The target was a predicted nuclease of the RNase H fold, HicB family, from Candidatus Kentron sp. TC.

Target sequence, possibly a single domain: MNQFTVILEQDEDGAWVSGCPLIPGCISQGKTRTDAIANIRETIRLCLEVRAEREMASNIETLQLEIAA

Starting nanobody, numbered sequentially along the chain: QVQLQESGGGLVQAGGSLRLSCAASGNIRHILEVGWYRQAPGKERELVASIHIAGYTNYADSVKGRFTISRDNAKNTVYLQMNSLKPEDTAVYYCAALDMFRYTFGQYREKRYDYWGQGTQVTVSS

Predicted starting complex, target first:
Amino acid sequence: MNQFTVILEQDEDGAWVSGCPLIPGCISQGKTRTDAIANIRETIRLCLEVRAEREMASNIETLQLEIAA
Amino acid sequence: QVQLQESGGGLVQAGGSLRLSCAASGNIRHILEVGWYRQAPGKERELVASIHIAGYTNYADSVKGRFTISRDNAKNTVYLQMNSLKPEDTAVYYCAALDMFRYTFGQYREKRYDYWGQGTQVTVSS
């Protein structure tokens, strides 16, 4: 089960914008916080399917570096 | 890149119906959001309806309950079904698309669409 970081922002009108920073273009919205979360969950799933179809691999590498003191 | 072509406009009597089509040249599943805008003479362009890749829709208050936006991925087309048309709906209707690969989180609130069709005239007579 993969975990994704989601960013939520509520504007002054009370609407919510949601996004997944790891996945470019993975953005949605909702009139409520609950709707925005449900919508971004589905949007993540769809964006990953589109990226898999185009054979777009993530170019992100994760390294752990040890810094001597 | 995506090219958009609108069709289905025309002259209709008040109370009538029209269905607009927006055919995309690219794979519509790669489009984050599709919207219909309209612009009447002497007025600013306004968002009428939009449909997001996740399936949720938004409508301008002036068309809620009368217009329905939908997407048919098999035909690579987005539709705007317009019922109970009023003379005030007279405008040029534009299809616009937001590319999922060109957008950042901060820019989404602006609803700045990347691709636009040429427009189709809808005229509603009283």

Every structure and effect described here was predicted by computer, not measured.

## Design 1: Y56F

Y56F, in CDR2, underperformed the starting nanobody in silico. The replacement removed a hydroxyl and kept the ring, but neither sequence could be placed reliably on the target, so no contact explained the difference.

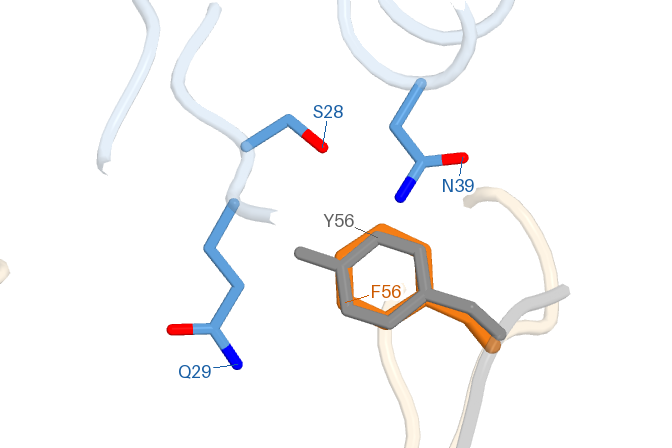
Y56F is shown with target Ser28, Gln29 and Asn39, the old side chain in gray, the new in orange and the target in blue. The close-ups each come from a single predicted structure, whose polar contacts are dashed; some don't hold up in repeat predictions, and the text doesn't count them.

## Design 2: H52R+Y56H

For H52R+Y56H, both in CDR2, the predicted effect was negative. The binder's position remained uncertain, leaving no contacts to interpret, and the starting sequence was kept.

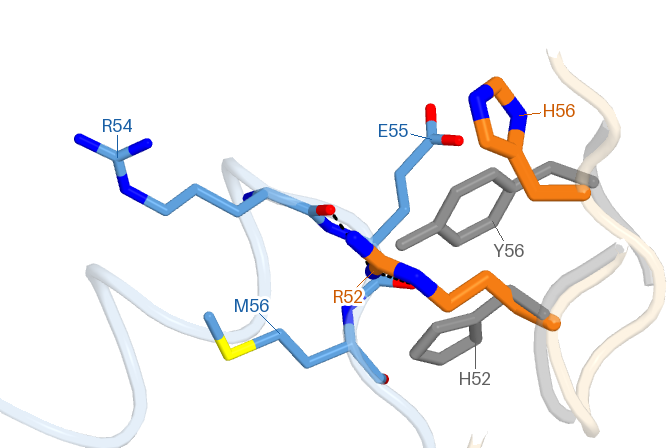
H52R+Y56H is shown with target Arg54, Glu55 and Met56, the old binder laid onto the new pose.

## Design 3: I53M+R109M

I53M+R109M outperformed the start in silico and became the best design so far. A well-defined complex appeared. In CDR2, Met53 lay against Thr43, Leu46 and Cys47 of the target's helix, while in CDR3, Met109 rested on Asp11 and Val17 of its strands. Flexible, nonpolar methionine plausibly suited both patches, though neither replacement could be credited alone.

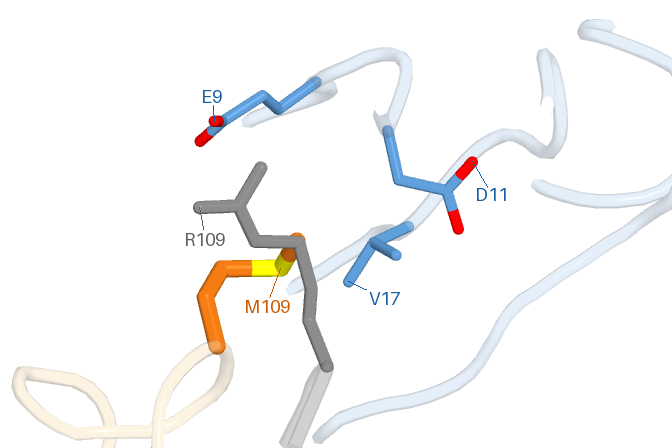
R109M is shown with target Glu9, Asp11 and Val17.

## Design 4: F101R+M109H

The CDR3 pair F101R+M109H was expected to hurt. Phe101 had nestled against the target's Val50, Arg51 and Arg54, and Met109 against its Asp11 and Val17, but the variant had no dependable placement. Setting an arginine beside target arginines may have been unfavorable, although either replacement could have been responsible.

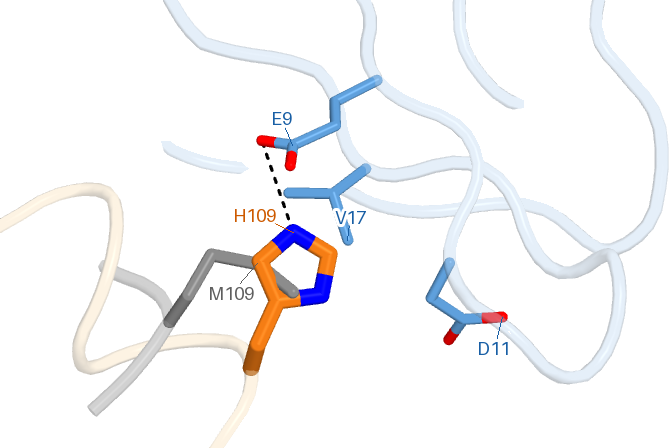
M109H is shown with target Glu9, Asp11 and Val17.

## Design 5: H52K+F105H

H52K+F105H underperformed the best design so far by a wide margin in silico. His52 had hydrogen-bonded to the backbone of target Ile27 and touched Ser28 and Thr43, while Phe105, in CDR3, had covered target Ile7 and Gly19. With a flexible charge at one site and a more polar ring at the other, the model no longer settled on an arrangement.

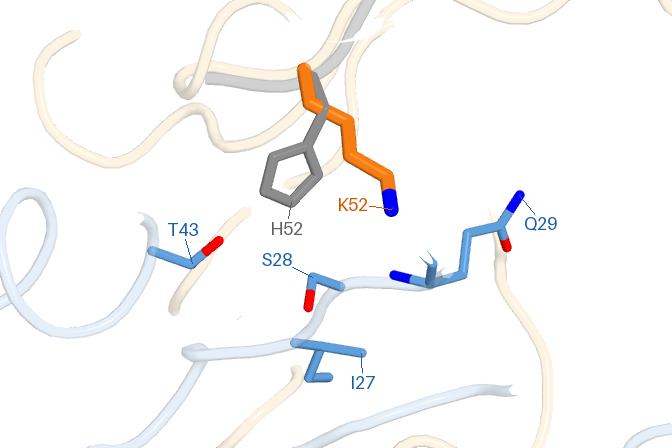
H52K is shown with target Ile27, Ser28, Gln29 and Thr43, the variant laid onto the earlier pose.

## Design 6: A54V+Y108W

The predicted effect of A54V+Y108W was negative. Ala54, in CDR2, had sat against target Glu42, and Tyr108, in CDR3, against target Val17 and Ile27. Both side chains grew and the complex became uncertain, suggesting that at least one site had little room to spare.

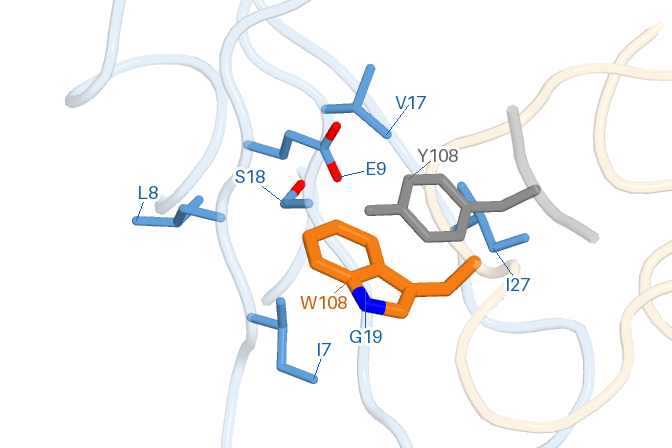
Y108W is shown with target Val17, Ile27 and neighboring residues, the variant laid onto the earlier pose.

## Design 7: Y103T

Y103T, in CDR3, had a strongly positive predicted effect and was carried forward. Tyrosine and threonine alike only grazed the target's Gly25 and Ile27, so the contacts did not explain the gain. The smaller side chain may have let the loop settle more comfortably.

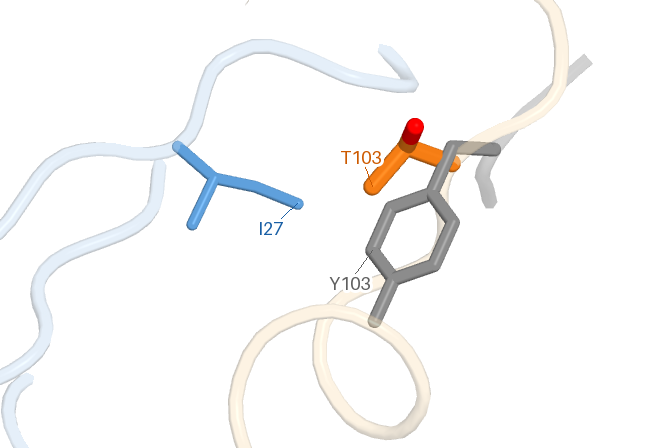
Y103T is shown with target Ile27.

## Design 8: F101V

F101V was expected to hurt greatly. Where the phenylalanine had spread across target Val50, Arg51 and Arg54, valine merely brushed Arg54 and Met56. The binder's His30 gained contact with target Arg54, but that did not compensate. This site probably needed a broad ring to cover both the valine and the nonpolar stretches of the arginine side chains.

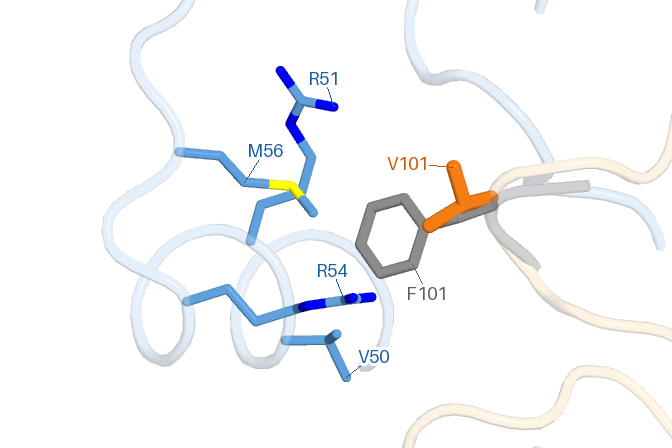
F101V is shown with target Val50, Arg51, Arg54 and Met56.

## Design 9: A54D

In silico, A54D underperformed badly. Aspartate kept alanine's contact with target Glu42 and added hydrogen bonds to Ser28 and Thr43, but it put one acid beside another. The binder's Tyr56 also lost its contact with target Ser28 and its bond to the Gln29 backbone, and Lys111 lost its bond to Gln29. Repulsion and crowding seemed to outweigh the new hydrogen bonds.

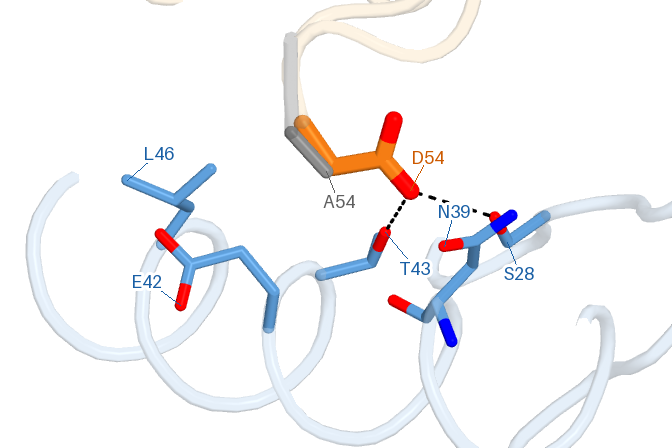
A54D is shown with target Ser28, Asn39, Glu42, Thr43 and Leu46.

## Design 10: E33Q

E33Q, in CDR1, was expected to help, and it joined the best design so far. Neither side chain touched the target consistently. Elsewhere, the binder's Lys111 traded its hydrogen bond to target Gln29 for salt bridges with Asp11 and Asp13. Removing a negative charge may have eased the approach to this acidic region, but any such benefit was indirect.

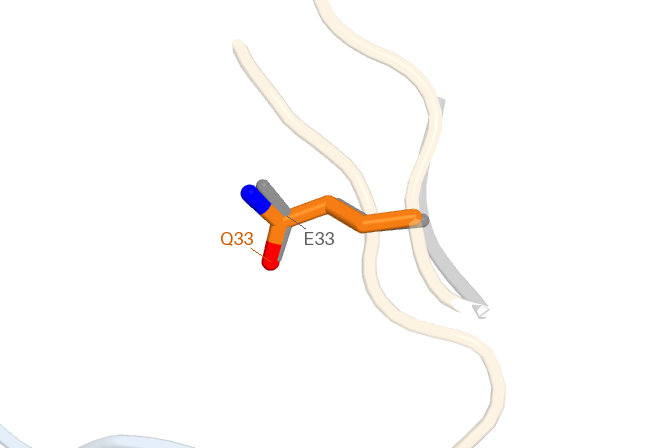
E33Q is shown, with no target residue close enough to draw.

## Design 11: Y56F+N58L

For the CDR2 pair Y56F+N58L, the predicted effect was strongly negative. Tyr56 had lain along target Ser28, Gln29 and Asn39, hydrogen-bonded to the Gln29 backbone. Phenylalanine lacked that bond and met Asn39 and Glu42 instead. Leu58 lost asparagine's faint contact with target Gln29 and Lys31, and the binder's Leu32 and Met53 also lost packing. The hydroxyl may have held CDR2 in place, though this pair did not isolate its role.

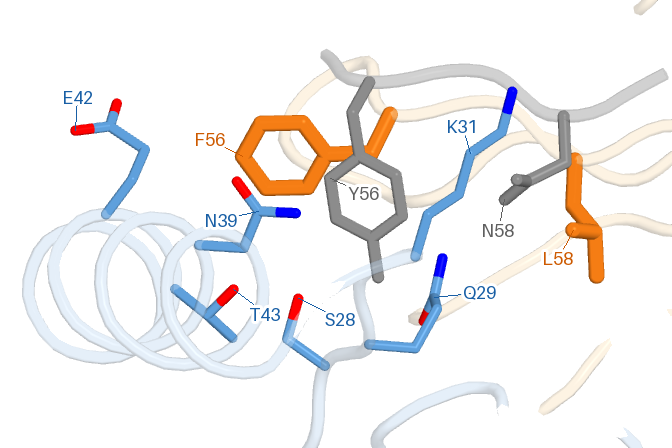
Y56F+N58L is shown with target Ser28, Gln29, Lys31, Asn39, Glu42 and Thr43.

## Design 12: A54S+Y108E

A54S+Y108E underperformed severely in silico. Ala54 had touched target Glu42, while Tyr108 had covered target Val17, Ile27 and Gln29 and hydrogen-bonded to the last. No trustworthy complex remained. Glutamate was probably a poor substitute for a ring on that largely hydrophobic patch, but the serine may also have contributed.

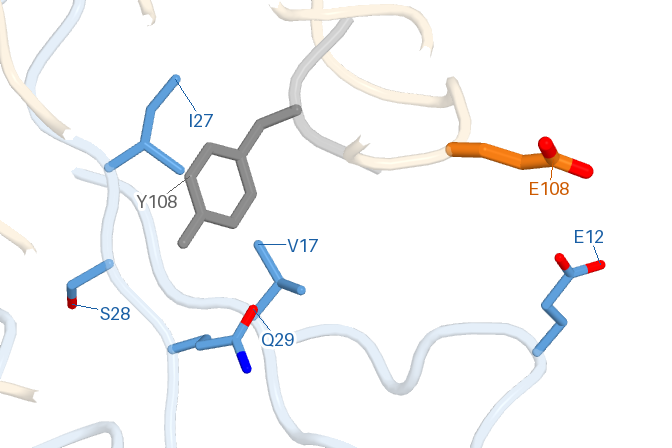
Y108E is shown with target Glu12, Val17, Ile27, Ser28 and Gln29, the variant laid onto the earlier pose.

## Design 13: M109H

On its own, M109H had a large negative predicted effect. Histidine kept methionine's contacts with target Glu9 and Val17 but not Asp11. The binder's Lys111 lost its salt bridge to Asp11, Phe105 parted from target Glu9, and Met53 from target Cys47. A rigid, polar ring apparently followed this surface less well than a slender, flexible chain.

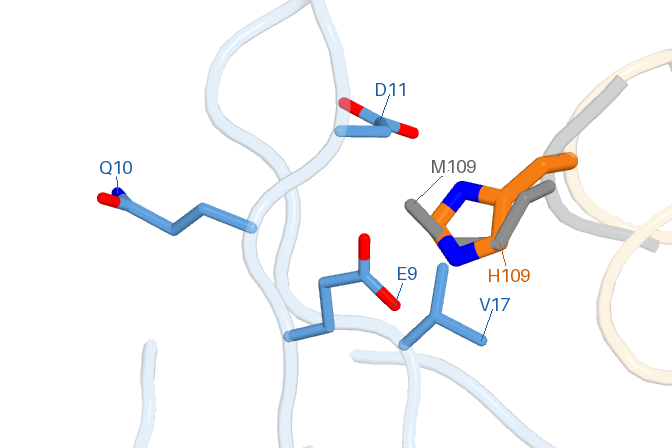
M109H is shown with target Glu9, Gln10, Asp11 and Val17.

## Design 14: F101L+F105L

F101L+F105L was expected to hurt. Leu101 reached only target Arg54, giving up Val50 and Arg51. Phe105 had stretched over target Ile7, Glu9, Val17, Ser18, Gly19 and Ile27, whereas Leu105 just skimmed Glu9, Val17 and Ile27. The binder's Met100 gained contact with target Arg51, but Leu32 and Met53 lost packing. Hydrophobicity alone seemed insufficient without the rings' breadth.

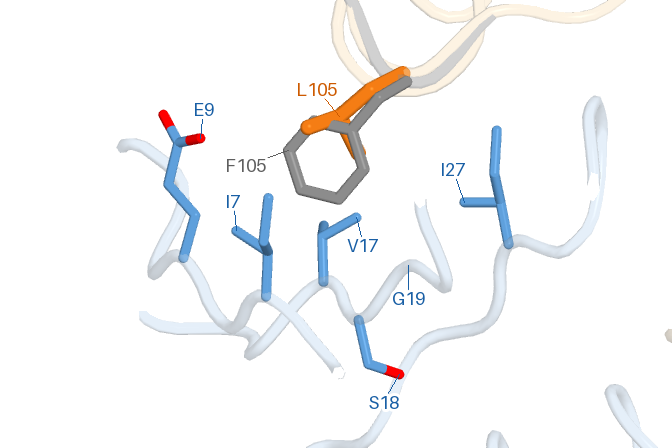
F105L is shown with target Ile7, Glu9, Val17, Ser18, Gly19 and Ile27.

## Design 15: L32N+F101S

The predicted effect of L32N+F101S was large and negative. In CDR1, Asn32 exchanged leucine's packing against target Ile27 for hydrogen bonds to the Gly25 and Ile27 backbone, and the binder's Tyr108 gained contact with target Ser28. Ser101, however, lost all steady contact with the helix. Since shrinking Phe101 had already been costly alone, that loss could have masked any value in the new bonds.

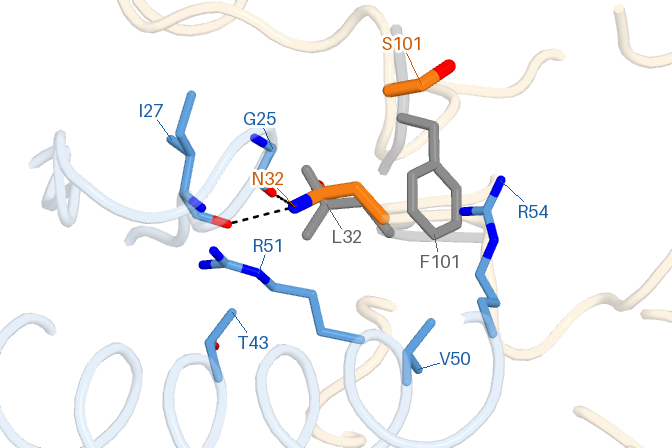
L32N+F101S is shown with target Gly25, Ile27, Thr43, Val50, Arg51 and Arg54.

## Design 16: Y56L+M109L

Y56L+M109L underperformed the best design so far in silico. Leu109 preserved methionine's contacts with target Glu9, Asp11 and Val17. Leu56 still touched target Gln29 but lost Ser28, Asn39 and the backbone hydrogen bond, while the binder's Met53 and Ala54 lost target Thr43 and Glu42, respectively. Removing the tyrosine therefore looked the likelier cause.

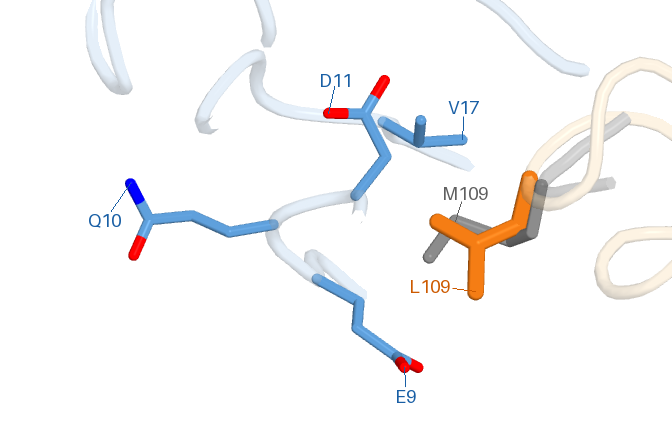
M109L is shown with target Glu9, Gln10, Asp11 and Val17.

## Design 17: E110R

E110R, a charge reversal in CDR3, was expected to hurt. Neither residue engaged the target steadily, yet the binder's Met53 lost target Thr43, and Tyr56 lost Ser28 and its bond to the Gln29 backbone. The contacts did not reveal how the change reached CDR2, but extra positive charge was evidently not always useful.

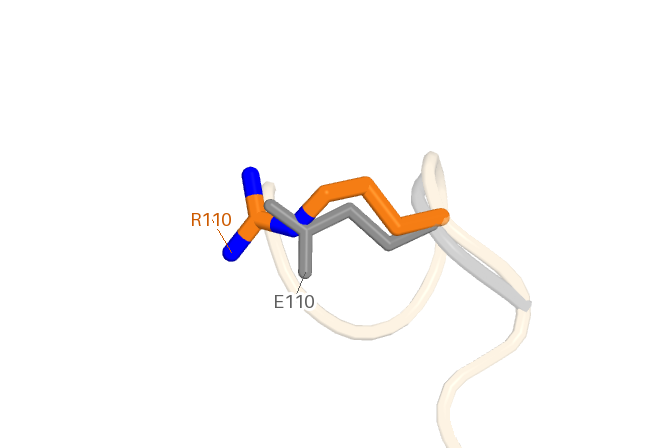
E110R is shown, with no target residue close enough to draw.

## Design 18: I28V

For I28V, in CDR1, the predicted effect was essentially neutral, and it was not kept. Neither side chain had lasting contact with the target. The binder's Gln33 and Tyr56 gained hydrogen bonds to target Gln29, and Met100 met target Arg51, while His52 and Met53 lost some packing. These shifts may have cancelled out.

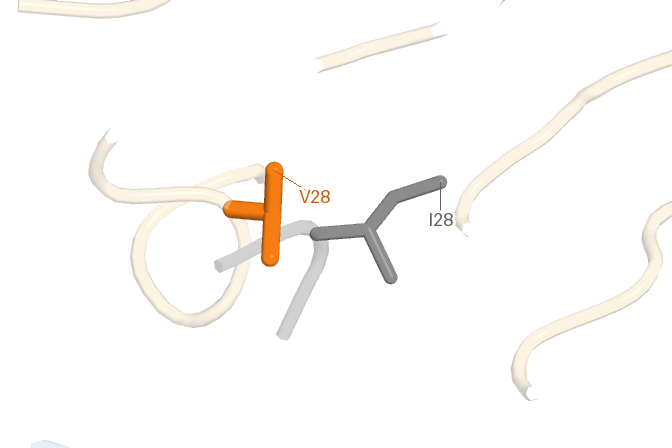
I28V is shown, with no target residue close enough to draw.

## The resulting nanobody

The best design overall was Design 10, which carried E33Q+I53M+Y103T+R109M and far outperformed the start in silico.

Its sequence: QVQLQESGGGLVQAGGSLRLSCAASGNIRHILQVGWYRQAPGKERELVASIHMAGYTNYADSVKGRFTISRDNAKNTVYLQMNSLKPEDTAVYYCAALDMFRTTFGQYMEKRYDYWGQGTQVTVSS

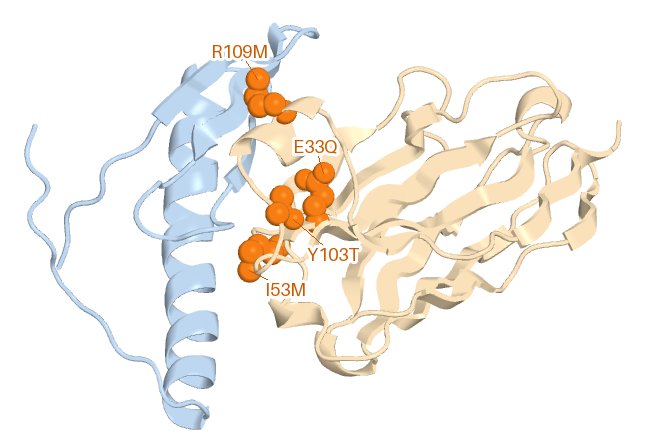
The whole final complex is shown with the target in pale blue, the binder in pale orange and the side chains that differ from the start as orange spheres.

The predictions favored a binder that covered both the target's helix and its strands. On the helix, they favored a broad aromatic ring at binder position 101, against Val50, Arg51 and Arg54, and flexible, nonpolar Met53, against Thr43, Leu46 and Cys47, with small, uncharged Ala54 beside Glu42. On the strands, they favored the rings of Phe105 and Tyr108 over Val17 and Ile27, and a pliable nonpolar chain at 109 across Glu9, Asp11 and Val17.

Polar contacts completed the modelled interface. His52 and Tyr56 bonded to the backbone of target Ile27 and Gln29, respectively, while Lys111 paired with target Asp11 and Asp13, and Arg29 with target Glu53. At the margins, threonine was preferred to tyrosine at binder position 103, and glutamine to glutamate at 33.

The predictions argued against shrinking Phe101, an acid at 54, histidine at 109 and arginine at 110. Less directly, since the evidence came mostly from paired replacements, they discouraged altering His52, Tyr56, Phe105 or Tyr108. They did not favor gaining hydrogen bonds at the cost of established packing.